The target is the regulatory protein VirG from Roseobacteraceae.

Target sequence: MSPHPKAILRRVERFEPPAGTLAGKMVRFAHWSLDTDRRVLIDDAGDETGLTTAEFRLLTVLLERARMVLNRDQLKDLTAGRAGSPLDRTIDNQISRLRRKVERDPAKPQIITTIHGGGYSLSADVTEVT

Starting binder: DEEEEEEEIERFEAMIMNGEYFDDPDAYRKLRKLLRRVKRRLKKLKRNRKYEEFRKLMRKLLRFLRKLRRKVKSRKVRWYIQIRINFLNRFRNQ

The two are predicted to dock like this:
């Protein structure tokens, strides 16, 4: 967990939460554009990667709280109960699967980072294109 | 066939100039398919050191995408087009 409240608030202040649903929006983070209607990641070459419902839900939770440290209980509560697969019921498994799609090297994550003793964080600035 | 893709780009360009592109409900899907094929060919031309053909196709494609971006009203679709323009510019400079 980040030990500094000001750092957390400053990161949140740069990301303006969307009013209402994310439906119909394009969200940028790192080298990705997320099409929230099609649930598709589009890289900087224009190549598309689809997300499962569980992957999309976890990613949007992280994007809405960019640069915040979220522990496993917080992530369980925010993704609310319905895993897409029995094998993916743990948060660690869900993060691992999401990293395989999001990270350039899943073994050395730079976008969805592990915070020792604290949980996980989306370590990128997030903007809405519309 | 190299000429087939260049001709398809020219047909799309003519549709944009005539306003016909906006009336085709499948036009965006067809555009995505065309761009995948052209990207694959650009990679092959560069890999095979066919730089003159590479630069010609690259120039034509960039001109087309910039014209399309100016005519498209949807901000989401304009962003899709901009992603491809940014990629092509980077790829040209590699």
């Amino acid at each position: 967990m980040s030990p500094h409240p000001k750092a957390i608030l400053r990161r949140v202040e740069r990301f303006e939460p969307p009013a209402g649903t994310l439906a119909g929006k394009m969200v940028r983070f790192a080298h990705w554009s997320l099409d929230t209607d099609r649930r598709v990641l589009i890289d900087d070459a224009g190549d598309e990667t689809g997300l499962t419902t569980a992957e999309f839900r976890l990613l949007t939770v992280l994007l809405e709280r960019a640069r915040m440290v979220l522990n496993r209980d917080q992530l369980k509560d925010l993704t609310a109960g319905r895993a897409g697969s029995p094998l993916d019921r743990t948060i660690d498994n869900q993060i691992s699967r999401l990293r395989r799609k999001v990270e350039r090297d899943p073994a050395k994550p730079q976008i969805i980072t592990t915070i020792h003793g604290g949980g996980y964080s989306l370590s990128a600035d997030v903007t809405e294109v519309t | 066939d190299e000429e087939e893709e260049e001709e398809e780009i020219e047909r799309f360009e003519a549709m944009i100039m005539n306003g016909e592109y906006f009336d085709d409900p499948d036009a965006y899907r067809k555009l995505r398919k065309l761009l995948r094929r052209v990207k694959r060919r650009l990679k092959k031309l560069k890999r095979n050191r066919k730089y003159e053909e590479f630069r010609k196709l690259m120039r034509k494609l960039l001109r087309f995408l910039r014209k399309l971006r100016r005519k498209v009203k949807s901000r989401k679709v304009r962003w899709y087009i901009q992603i491809r323009i940014n990629f092509l510019n980077r790829f040209r400079n590699q």

Every structure and outcome here is a computed view of the interface, not a laboratory measurement.

## Mutant 1: W79->H

The edit puts a smaller, more polar ring at binder position 79, in helix 4. The starting design, the running best for now, cannot be placed reliably on the target, so W79 has no assignable contacts. Predicted binding holds steady. The mutant's placement is also uncertain, which says little about the position, and the edit is dropped.

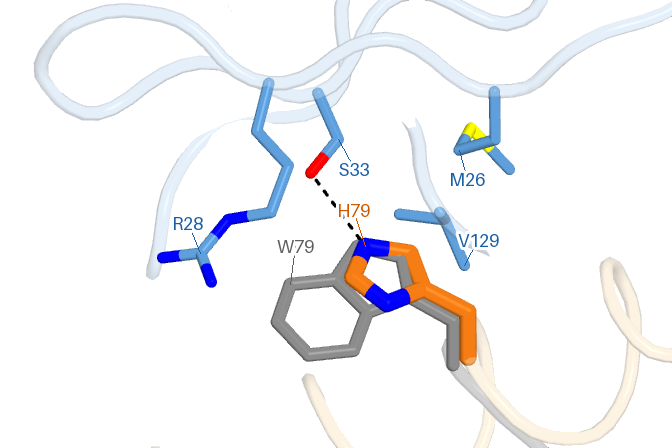
W79->H with target M26, R28, S33 and V129; close-ups show the old side chain in gray, the new one in orange and target residues in blue. Each close-up shows one of several predicted models, with close polar atoms joined by dashes; some don't hold up in repeat predictions, and the text doesn't count them.

## Mutant 2: I83->S

Binder I83, one turn further along helix 4, likewise has no assignable contacts. The I83->S mutant should bind less avidly than the running best. It still finds no dependable position on the target. Serine gives up hydrophobic surface, which may matter, but no contacts confirm this. I83 stays.

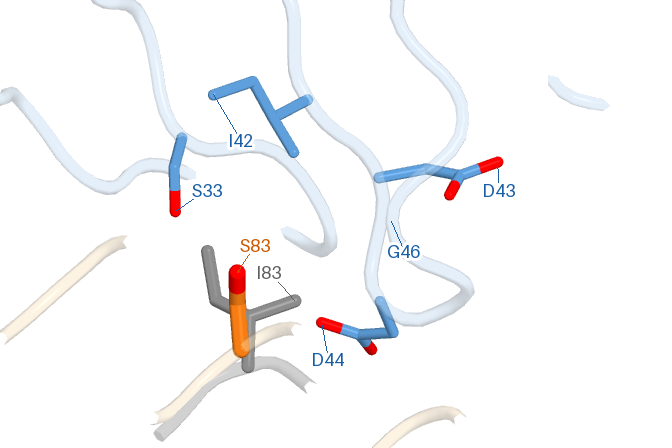
I83->S with target S33, I42, D43, D44 and G46.

## Mutant 3: I83->D

The same isoleucine now becomes a short, acidic residue. Predicted binding after I83->D is worse than that of the running best. The docking remains unresolved. Serine and aspartate are both small, polar and less suited to a helix, so the position may prefer nonpolar bulk. The edit is dropped.

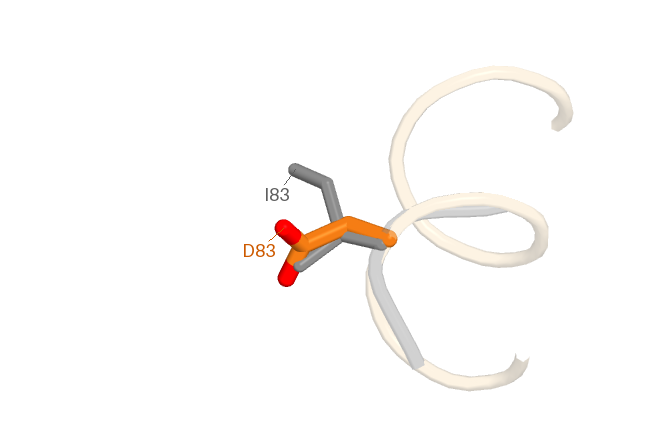
I83->D in superposition, with no target residue near enough to draw.

## Mutant 4: R75->P

Binder R75 sits near the start of helix 4, with no contacts that can be trusted. The prediction for R75->P is a probable improvement. A defined complex appears, with P75 resting against T130, the target's last residue. Proline is well tolerated in the first turn of a helix, and its rigid ring may steady that turn while offering a compact surface to the target. This mutant becomes the running best.

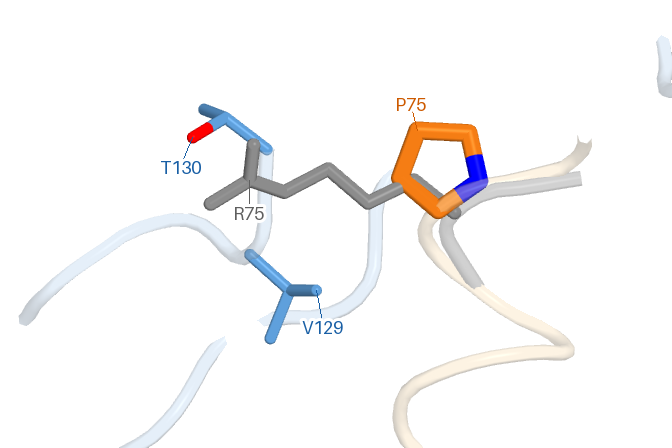
R75->P in superposition, with target V129 and T130.

## Mutant 5: K76->R

In the running best, binder K76 in helix 4 lies against target M26 and D35 and forms salt bridges with D35 and D37. K76->R is likely very detrimental to binding. The model no longer settles on a complex. Arginine keeps the positive charge, so charge alone seems insufficient; its broad guanidinium group may not fit where lysine's compact amine does. K76 stays.

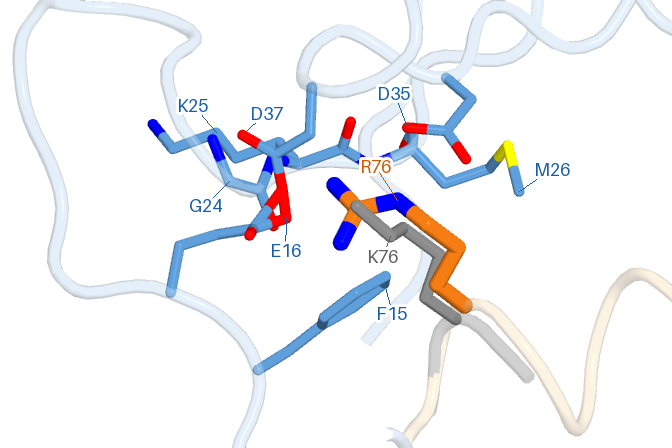
K76->R in superposition, with nearby target residues including M26, D35 and D37.

## Mutant 6: K73->R

Binder K73, in the loop before helix 4, has no lasting contact with the target. All told, the K73->R variant is predicted to bind about the same as the running best. The binder shifts, but R73 finds no partner either. Exchanging basic side chains probably matters little when neither engages the target. The edit is dropped.

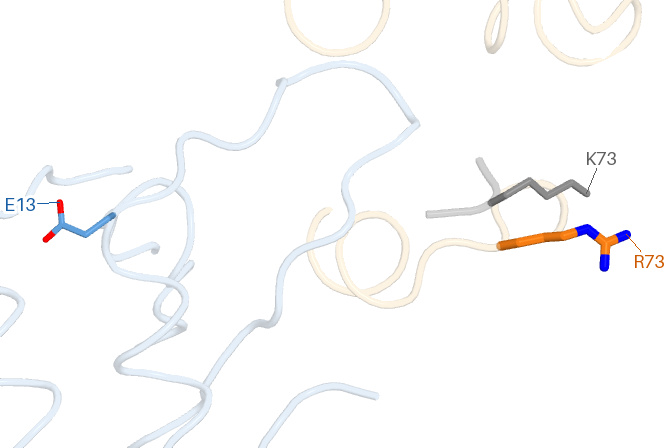
K73->R with target E13.

## Mutant 7: V72->P

Binder V72 lies in the same loop and also lacks a stable target contact. With V72->P, modelled binding stays about level. The pose moves, and P72 remains unengaged. The loop apparently accepts a more constrained backbone without gaining from it, and V72 is retained.

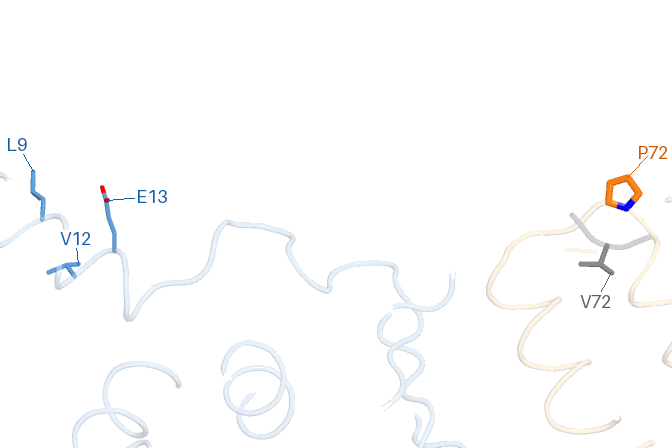
V72->P with target L9, V12 and E13.

## Mutant 8: P25->E

Binder P25, in the loop before helix 2, makes no consistent target contact. The P25->E mutant should bind much as the running best does. E25 makes none either, but as the pose shifts, binder R32 loses its salt bridge to target E48 and comes against target R38. These changes may offset each other or simply carry little weight. The edit is not kept.

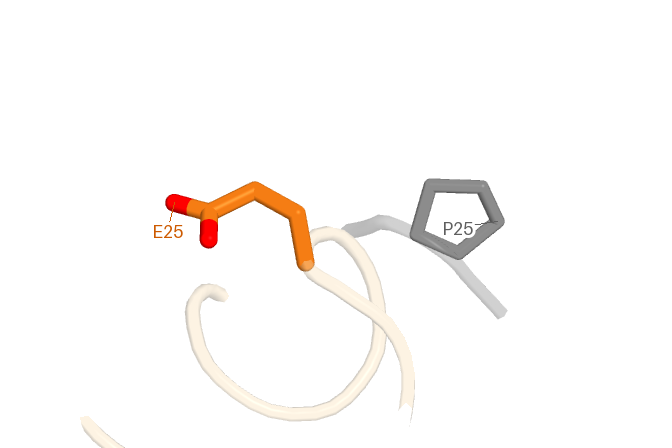
P25->E in superposition, with no target residue within drawing range.

## Mutant 9: R11->V

Binder R11, in helix 1, does not regularly touch the target. Predicted binding after R11->V is far worse than that of the running best. The binder can no longer be placed with confidence, and target contacts do not explain why. One possibility is an effect on the fold: arginine could pair with the many glutamates in this helix, whereas valine is uncharged and a poorer helix former. R11 stays.

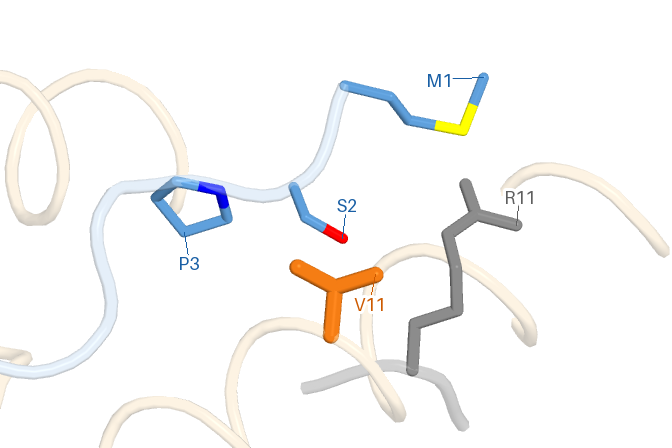
R11->V in superposition, with target M1, S2 and P3.

## Mutant 10: K76->Y

This edit puts an aromatic ring in place of the binder lysine that lies on target M26 and pairs with D35 and D37. The prediction for K76->Y is a probable, and large, impairment. No reliable complex remains. Tyrosine cannot form the salt bridges and, like arginine, has a wider end than lysine, so both charge and shape may be at fault. The edit is dropped.

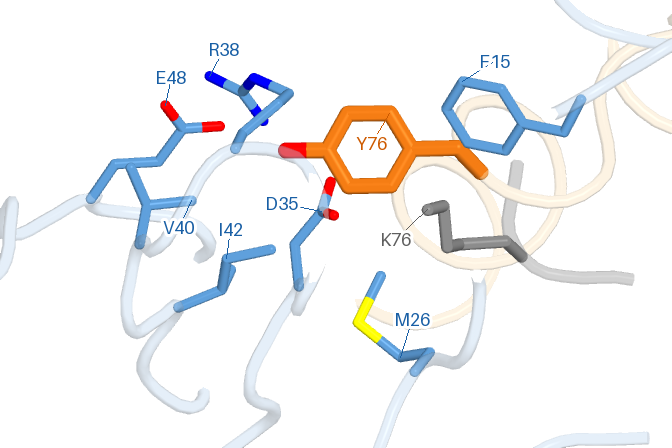
K76->Y in superposition, with nearby target residues including M26, D35, R38 and I42.

## Mutant 11: R41->K

Binder R41, in helix 2, has no persistent partner on the target. R41->K is likely neutral for binding. The pose changes, while K41 also stays free of the target. Either basic, helix-friendly residue seems to serve here, and the running best is unchanged.

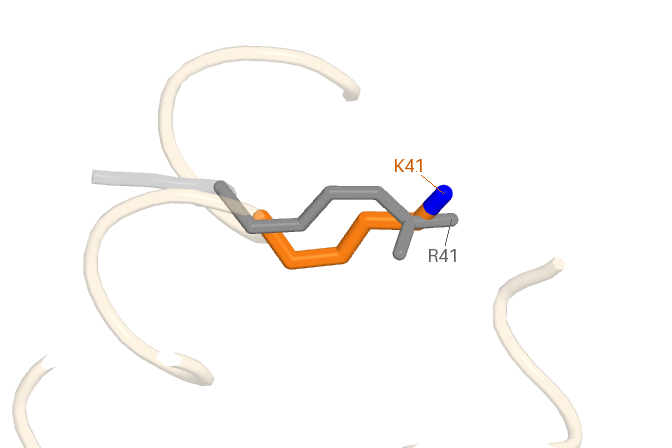
R41->K, with no target residue close enough to show.

## Mutant 12: Y80->I

Binder Y80, in helix 4, rests on target I42. All told, the Y80->I variant is expected to bind more weakly. In a shifted pose, I80 touches both I42 and M26 of the target, so the contacts alone do not account for the decline. The short, branched side chain may seat the helix less well than the flat ring does. Y80 stays.

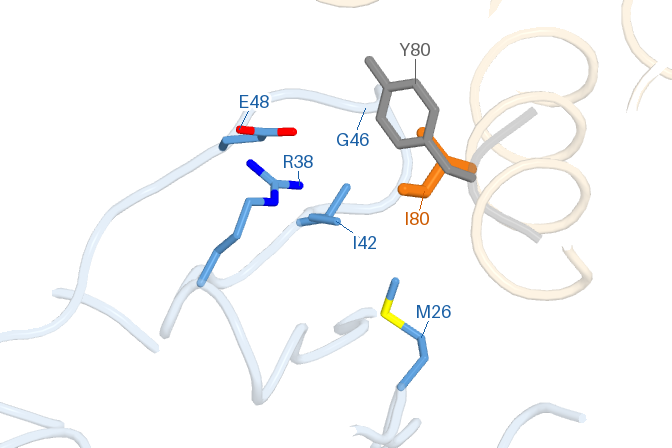
Y80->I with target M26, R38, I42, G46 and E48.

## Mutant 13: F22->V

Binder F22, in the loop after helix 1, has no steady hold on the target. With F22->V, computed binding is essentially unchanged. The binder repositions, and V22 gains no contact. The aromatic ring seems dispensable for the interface, but the edit brings no benefit and is dropped.

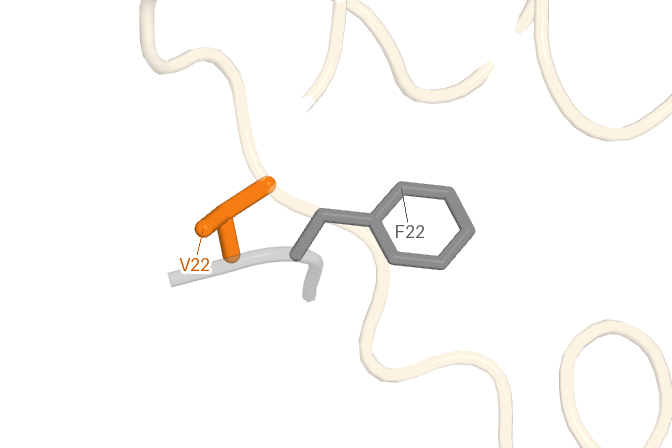
F22->V in superposition, with no target residue near enough to draw.

## Mutant 14: D26->S

Binder D26, further along that loop, is also without a regular target contact. The D26->S mutant should bind about as avidly as the running best. S26 stays unengaged despite a shift in pose, suggesting that this negative charge matters little to the interface. The edit is not carried forward.

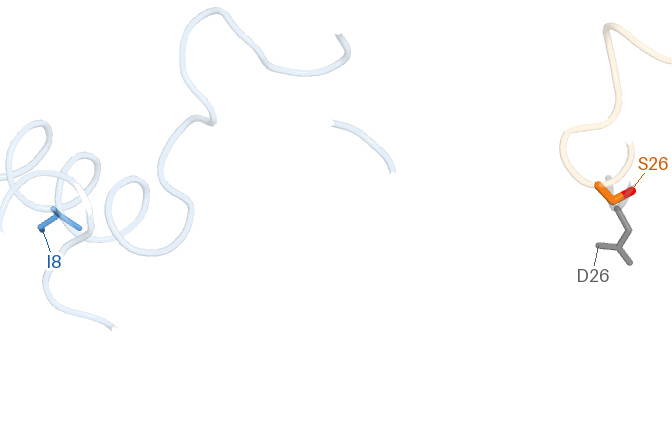
D26->S with target I8.

## Mutant 15: R84->N

Binder R84, in helix 4, hydrogen-bonds to the backbone of target G46. Predicted binding after R84->N is far better than that of the running best. N84 only grazes target A45 and G46, and the binder settles differently. Binder P75 gains contact with target V129, binder R32 comes against target R38, and binder Y80 leaves target I42.

The gain probably comes from the new seating more than from any bond made by asparagine. The long arginine may have held helix 4 in a less favorable position, despite its hydrogen bond. This mutant, carrying R75->P + R84->N, becomes the running best.

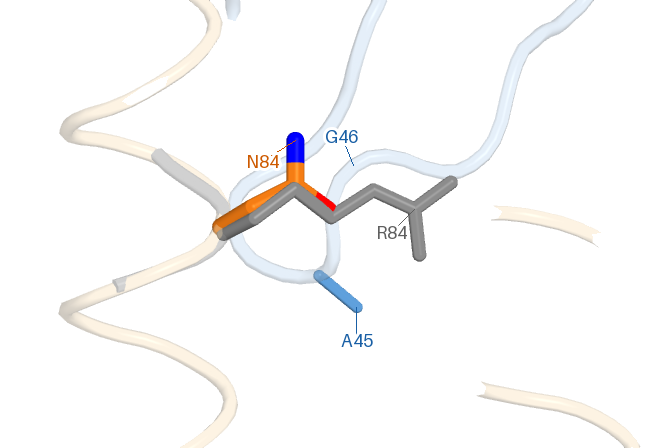
R84->N with target A45 and G46.

## Mutant 16: W79->H

The histidine edit returns in the new background, where binder W79 lies across target M26, R28 and V129 and hydrogen-bonds to S33. The prediction for W79->H is a probable impairment. H79 keeps all the same partners, including S33, so the likely difference is how much of their surface the smaller ring covers. The neutral result in mutant 1 may reflect the lack of a defined interface to disturb. W79 stays.

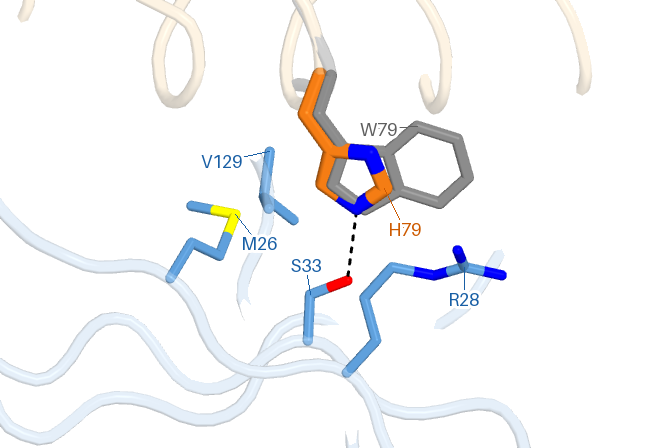
W79->H with target M26, R28, S33 and V129.

## Mutant 17: K76->M

Binder K76 still rests on target M26 and forms salt bridges with D35 and D37. K76->M is likely to be severely detrimental to binding. The complex again becomes uncertain. Methionine is slender like lysine but uncharged; taken with arginine and tyrosine, this suggests that the site needs both lysine's shape and its charge. The edit is dropped.

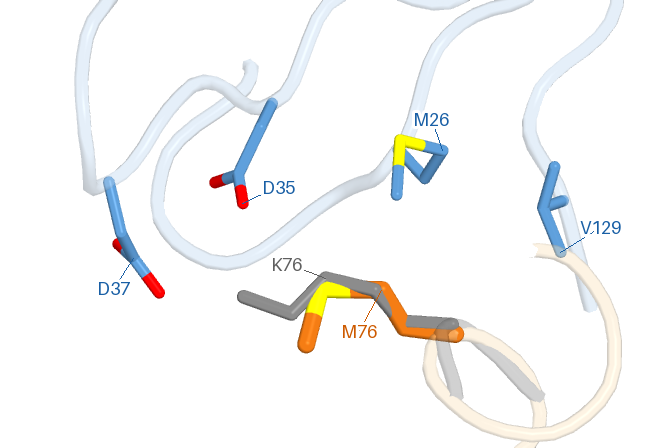
K76->M in superposition, with target M26, D35, D37 and V129.

## What the predictions favor

The best design overall is mutant 15, carrying R75->P + R84->N. It has a confidently modelled interface and is predicted to bind far better than the start.

Final binder: DEEEEEEEIERFEAMIMNGEYFDDPDAYRKLRKLLRRVKRRLKKLKRNRKYEEFRKLMRKLLRFLRKLRRKVKSPKVRWYIQININFLNRFRNQ

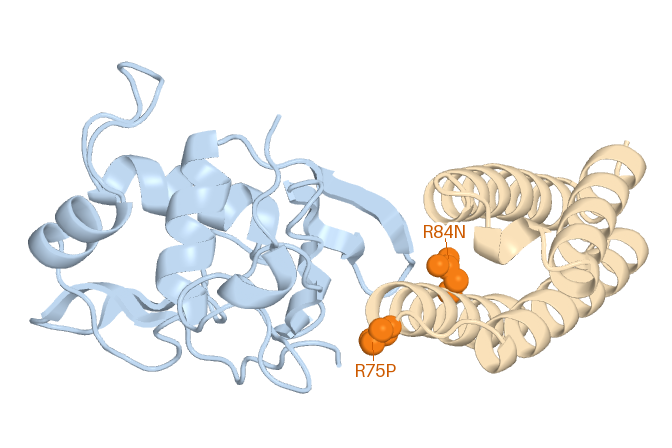
The whole final complex, with the target in pale blue, the binder in pale orange and the side chains that differ from the start as orange spheres.

The predictions favor a binder that lays helix 4 across the target's strands and adjoining loops. Binder position 76 calls for lysine, which lies along target M26 and pairs with D35 and D37. Position 79 favors tryptophan's large ring, covering target M26, R28 and V129 while hydrogen-bonding to S33. Position 75 favors proline over arginine, against target V129 and T130.

Further along the binder helix, position 83 prefers isoleucine, which rests on target D44, though its alternatives were tried only before a defined complex emerged. Position 84 does much better with short, neutral asparagine than with arginine beside target A45 and G46. Tyrosine is favored over isoleucine at binder position 80, as judged in the earlier pose.

Other contacts are modelled but untested by edits. Binder F87 lies on target A45, and binder R90 hydrogen-bonds to the backbone of target D44. From helix 2, binder K39 pairs with target D47 and bonds to the A45 backbone, while binder R32 pairs with target E48 despite sitting close to the like-charged R38.

The predictions argue against replacing binder K76, even with arginine, and against shrinking the W79 ring or putting small polar residues at 83. They also disfavor valine in place of binder R11, although that residue has no steady target contact. The edits tried at binder positions 22, 25, 26, 41, 72 and 73 make little predicted difference.